Mutating a minibinder against a Microbacterium thioredoxin domain

A phenylalanine on a loop, just ahead of a pair of closely spaced cysteines, was the most distinctive residue of the site. It belonged to a thioredoxin domain-containing protein from Microbacterium chengjingii, the target of a 93-residue minibinder. All structures and binding changes here were computed predictions, and none was measured.

Target sequence: MKLVLYTSAFCAPCAAARRAVADVQNLVPWVTSIERDVVAHETHAEADGISSTPTLLILSPSGREVFRAEGAPRTDQLLTAVALHRDAA

Starting binder: SKFSLFRKQQKEAEEIVELGANGGSAEEVLKKIDSVKFGLSKADKIESVIDFAIKLAKKNPKLKKKYLNVAKRLIPFMDPSIAEYYLEKIANQ

Predicted starting complex, target first:
Amino acid sequence: MKLVLYTSAFCAPCAAARRAVADVQNLVPWVTSIERDVVAHETHAEADGISSTPTLLILSPSGREVFRAEGAPRTDQLLTAVALHRDAA
Amino acid sequence: SKFSLFRKQQKEAEEIVELGANGGSAEEVLKKIDSVKFGLSKADKIESVIDFAIKLAKKNPKLKKKYLNVAKRLIPFMDPSIAEYYLEKIANQ
Repeated sequence: MKLVLYTSAFCAPCAAARRAVADVQNLVPWVTSIERDVVAHETHAEADGISSTPTLLILSPSGREVFRAEGAPRTDQLLTAVALHRDAA
Repeated sequence: SKFSLFRKQQKEAEEIVELGANGGSAEEVLKKIDSVKFGLSKADKIESVIDFAIKLAKKNPKLKKKYLNVAKRLIPFMDPSIAEYYLEKIANQ
């Protein structure tokens, strides 16, 4: 399971989103995460249909998108989504 | 398009960090930060510039000290509640 956080420059809620992702990683060590600046990763952002920042994706082990949140998610919201999709393939 | 706005925001952030990296004072950098109008508070703009400077340092290892110094000089102007978090991020570079 991988968390992908899309961010941009001058994005006020992006800092809160980074902290929430970091908290989930600390609490759930088997989850991995990456951050993608949408300008630096424009091709990935277009392929994932990113239209705003922050946007958080949860990917299954096979790379399938199982969750998407636009805006800065709360840590409890992310923990719930991780638990719900824990066994996704 | 959304990507046009993202590119504009990144270009503004790059210009501010390069100003500080090329000898601009903290006052000159803060004045340029104040000119940014993306609907952000001053505190949010300062935090965003610090974070972008750290990202540039990661992306450009040869210029790492130059960009980290920009971030360090802006720390005193952050909200104290989050300054320690960014000092740790800088130290881990």

At the start, binder residues Q9, A13, V36, F38, L40, K45, S48 and V49 formed a pocket around target F10. Binder helix 1 also lay against target V38 and V39, while helix 3 made salt bridges to target R18, R19 and E35. Each mutant was made from the working design, the best binder up to that point.

Mutant K89R: probably a neutral change in predicted binding. In binder helix 5, K89 had no stable contact with the target, and the arginine only brought a positive charge near target R18, also positive. K89 stayed.

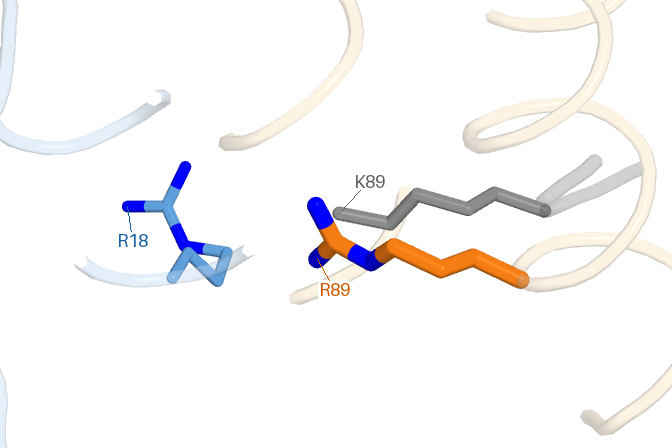
K89R beside target R18, with the old side chain in gray, the new one in orange and the target in blue. Throughout, dashed lines are the polar contacts of just the one model drawn; the text goes by what most predictions agree on, which may be fewer bonds.

The K55R mutant was predicted to engage the target about as strongly as the working design. In helix 3, either side chain formed a salt bridge with target E35 while sitting near target R18. Arginine added packing against E35 but lost the hydrogen bond to target T7, and binder S48 lost its bond to the target F10 backbone. The mutation was not kept.

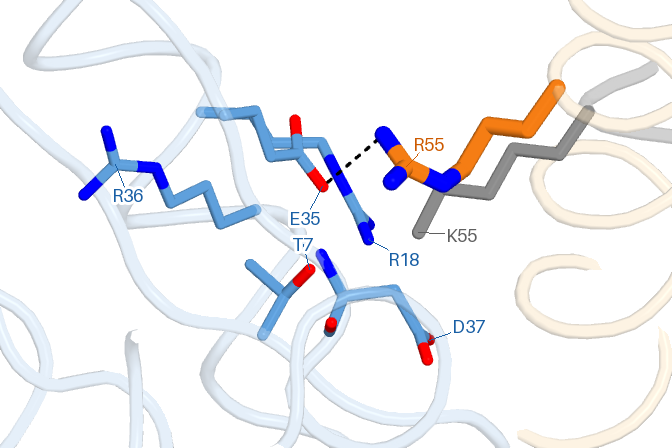
K55R with target T7, R18, E35, R36 and D37.

The Q9R mutant probably bound about as strongly, by the prediction. Arginine preserved this helix 1 position's contacts with target A9 and F10 and added a hydrogen bond to the F10 backbone, to no evident benefit. Q9 was retained.

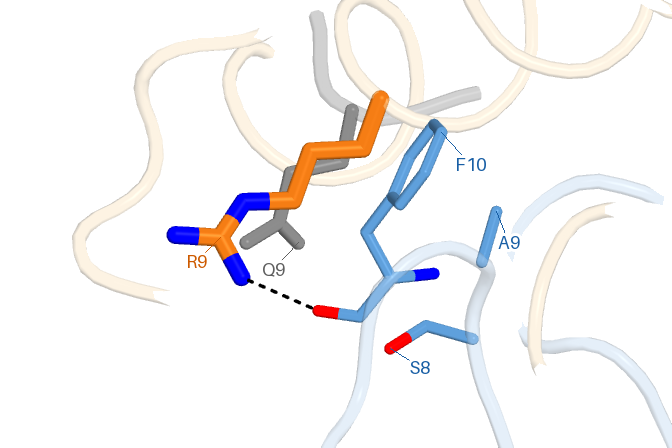
Q9R with target S8, A9 and F10.

With A13G in the binder, predicted affinity fell. The alanine methyl on helix 1 had rested against target F10, which glycine hardly reached. Binder K45 also lost its packing on F10 and S48 its hydrogen bond, although binder F52 gained contact with target A9. Removing the methyl likely loosened the pocket, and A13 stayed.

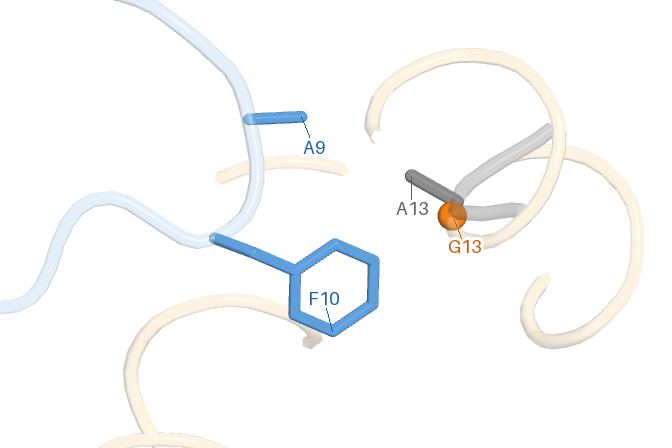
A13G with target A9 and F10.

Mutant L40R: predicted to be a worse binder. This loop leucine had touched both target F10 and A12, whereas arginine reached only A12. Binder Q9 also left F10, and binder E47 lost its salt bridge to target R19. A new hydrogen bond from binder Y86 to target R18 apparently did not compensate, and the mutation was dropped.

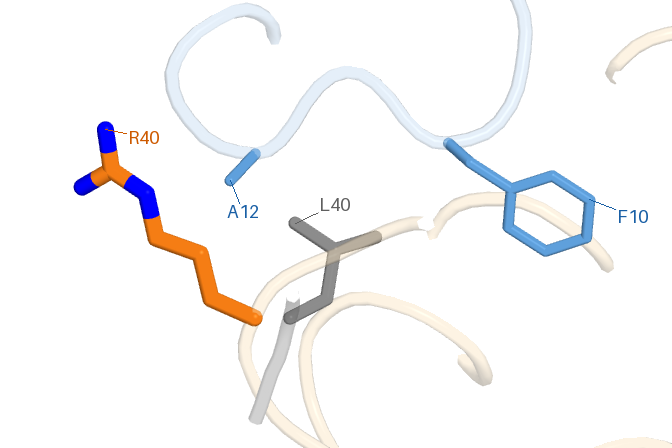
L40R with target F10 and A12.

The S48I mutant engaged the target far less strongly in the model than the working design did. On helix 3, serine had both packed against target F10 and hydrogen-bonded to its backbone. The mutant could not be placed reliably on the target, so its contacts were unknown. Isoleucine lacks the hydroxyl and may have been too bulky. S48 stayed.

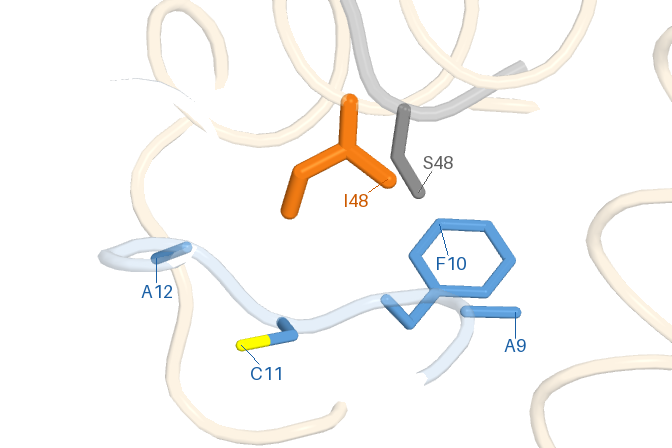
S48I with target A9, F10, C11 and A12.

The S48T mutant was expected to bind less strongly. Threonine preserved both the packing and the backbone hydrogen bond with target F10, though the bridge from binder E47 to target R19 disappeared. A hydroxyl alone was evidently not enough, perhaps because the extra methyl crowded the pocket. Serine was retained.

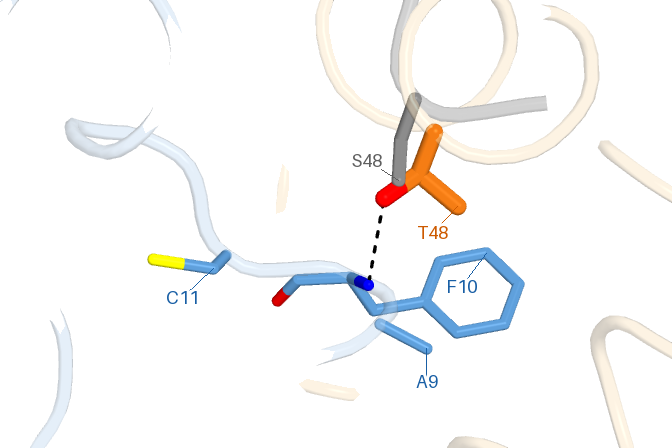
S48T with target A9, F10 and C11.

When L40Q went into the binder, computed affinity fell. Glutamine still touched target F10 and A12 and added a hydrogen bond to the F10 backbone. Elsewhere, binder Q9 lost F10 and binder I82 met target R19. Taken with L40R, this suggested that the position preferred a nonpolar side chain, and leucine stayed.

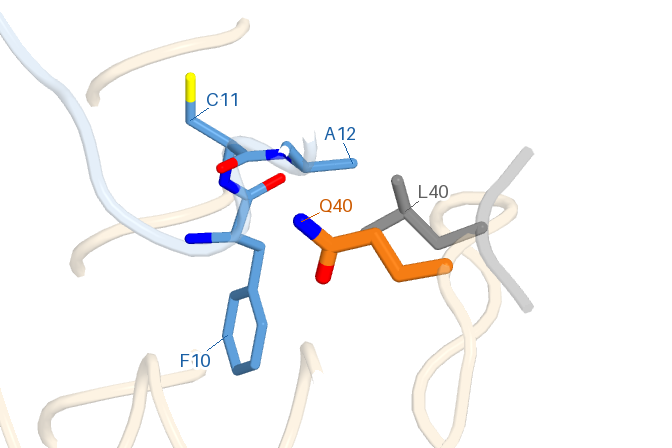
L40Q with target F10, C11 and A12.

Mutant A13Y: predicted to be a far worse binder. No dependable arrangement of the complex emerged. Since alanine had sat directly against target F10, a tyrosine ring plausibly took up space that F10 needed. The mutation was discarded.

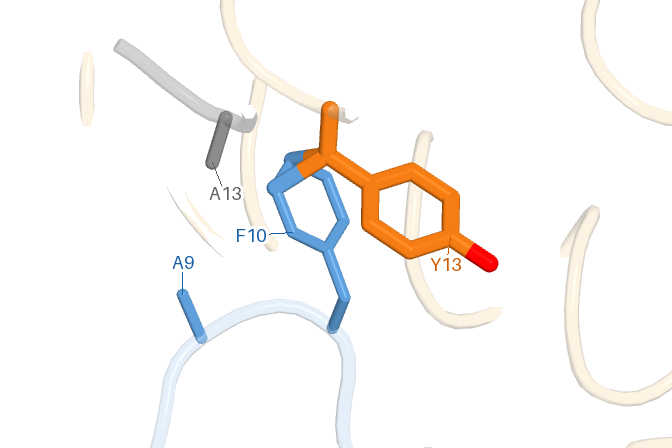
A13Y with target A9 and F10.

The S48Y mutant was modelled as engaging the target far less strongly than the working design. Tyrosine lay against target A9 and F10 without serine's backbone hydrogen bond, while binder F6 lost target S52 and binder Q9 lost F10. All three larger replacements had fared worse, pointing to limited room, so S48 remained.

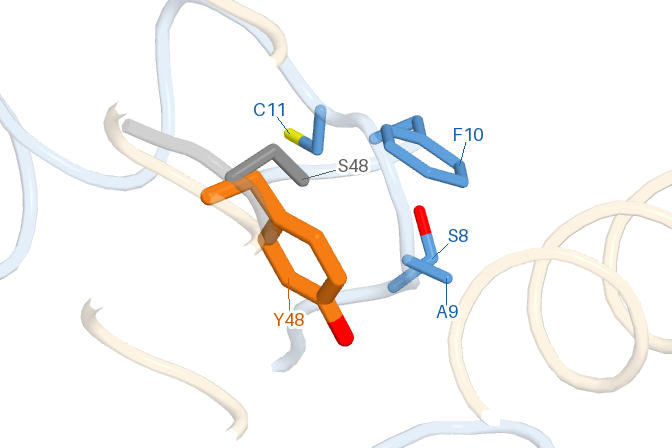
S48Y with target S8, A9, F10 and C11.

The F52Q mutant was predicted to bind about as strongly. Both side chains on helix 3 only grazed target A9, which probably explained the tolerance. Binder K55 gained a salt bridge to target D37 as binder E47 lost its bridge to target R19. F52 was kept.

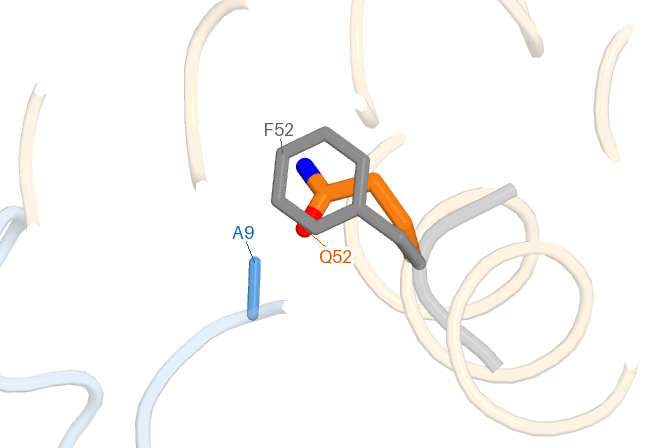
F52Q with target A9.

Putting Q9F into the binder lowered predicted affinity. Phenylalanine touched target A9 and F10 just as glutamine had, and binder I82 gained contact with target R19, so the contacts did not explain the decline. Given the tolerance for arginine, a flexible polar side chain may have suited this position better. Q9 stayed.

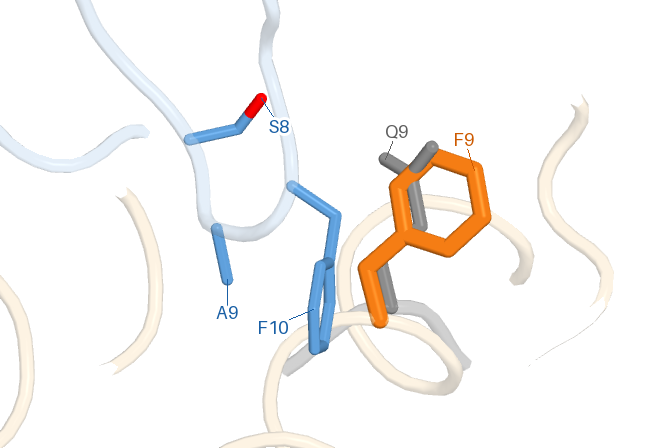
Q9F with target S8, A9 and F10.

Mutant V36M: a far worse binder in the prediction. Like valine, methionine reached target F10 from the binder loop, but binder Q9 lost target A9 and binder K45 lost F10. The longer side chain may have pushed the target loop out of its seat. The mutation was dropped.

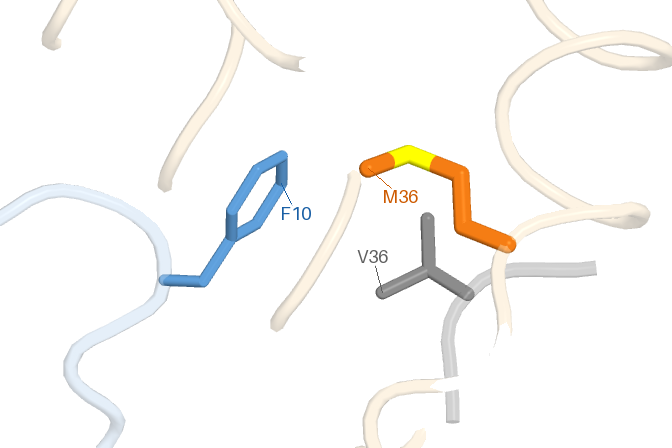
V36M with target F10.

The L40I mutant was computed to engage the target about as strongly as the working design. Isoleucine gave up target A12 but held on to target F10. Nonpolar contact with that ring thus seemed to be what mattered here, consistent with L40R and L40Q. With no gain, leucine stayed.

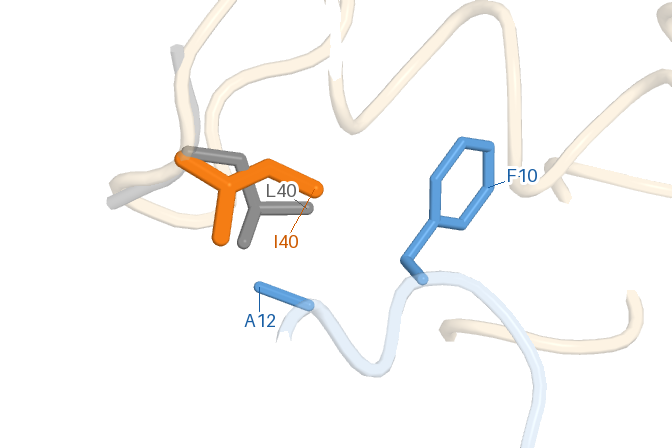
L40I with target F10 and A12.

The E14N mutant was predicted to bind far more strongly. Neither side chain at this helix 1 position made a lasting target contact. Elsewhere, binder F52 settled against target A9, binder K55 switched its salt bridge from target E35 to D37, and binder L40 lost target A12. These shifts did not clearly explain so large a gain; removing a negative charge may have acted indirectly, through electrostatics or helix placement. This mutant became the working design.

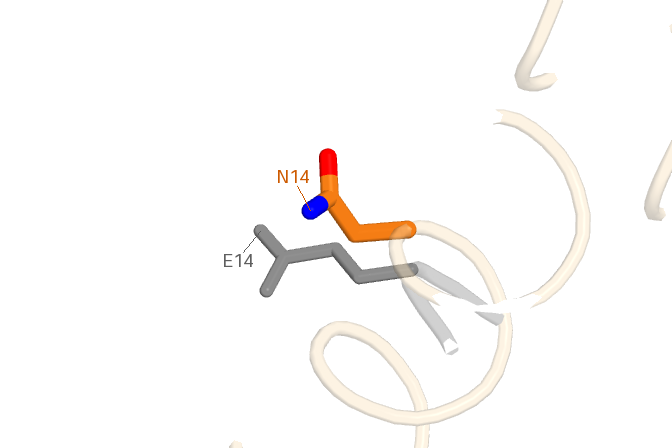
E14N, with no target residue near enough to be drawn.

When Q10Y was added to the binder carrying E14N, predicted affinity rose. Glutamine on helix 1 had touched only target V39, whereas tyrosine covered both V39 and target D37, and binder K55 now packed against D37 too. The ring's broader surface likely outweighed the loss of binder F3's contact with target E46 and of binder E47's bridge to target R19. The mutation was kept.

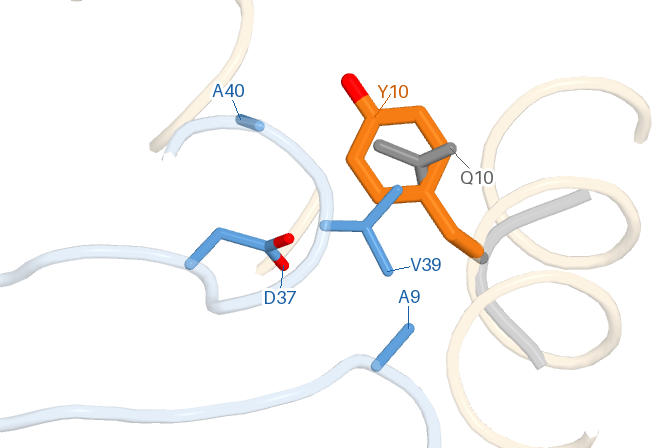
Q10Y with target A9, D37, V39 and A40.

The best design overall carried Q10Y and E14N. It had a confidently modelled interface and was predicted to bind far better than the starting binder.

Final binder: SKFSLFRKQYKEANEIVELGANGGSAEEVLKKIDSVKFGLSKADKIESVIDFAIKLAKKNPKLKKKYLNVAKRLIPFMDPSIAEYYLEKIANQ

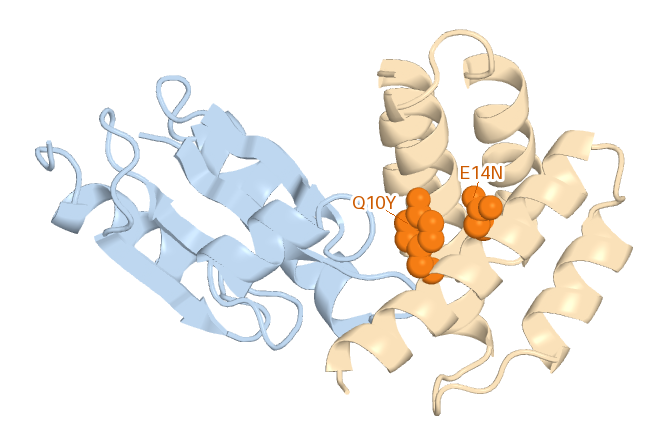
The whole final complex, with the target in pale blue, the binder in pale orange and the Q10Y and E14N side chains as orange spheres.

Above all, the predictions favored a close-fitting pocket for target F10. On the binder, that meant alanine at 13, serine at 48, compact valine at 36 and leucine or isoleucine at 40, with flexible, polar glutamine or arginine at 9. Serine's small size may have counted for more than its hydrogen bond, which the final model lacked. Binder F38, K45 and V49 completed the pocket but were not varied. The changes to avoid were added bulk at 13, 36 or 48, glycine at 13, polar or charged residues at 40, and phenylalanine at 9.

Beyond the pocket, the predictions favored tyrosine at binder position 10, across target D37 and V39, and asparagine over glutamate at 14, despite its lack of direct contact. Binder F3 and F6 supplied aromatic packing around target V38, and binder R7 and D51 paired with target E42 and R18 respectively, though none of the four was mutated. Swapping lysine for arginine near target R18 brought no predicted gain, and neither did adding hydrogen bonds to the target F10 backbone.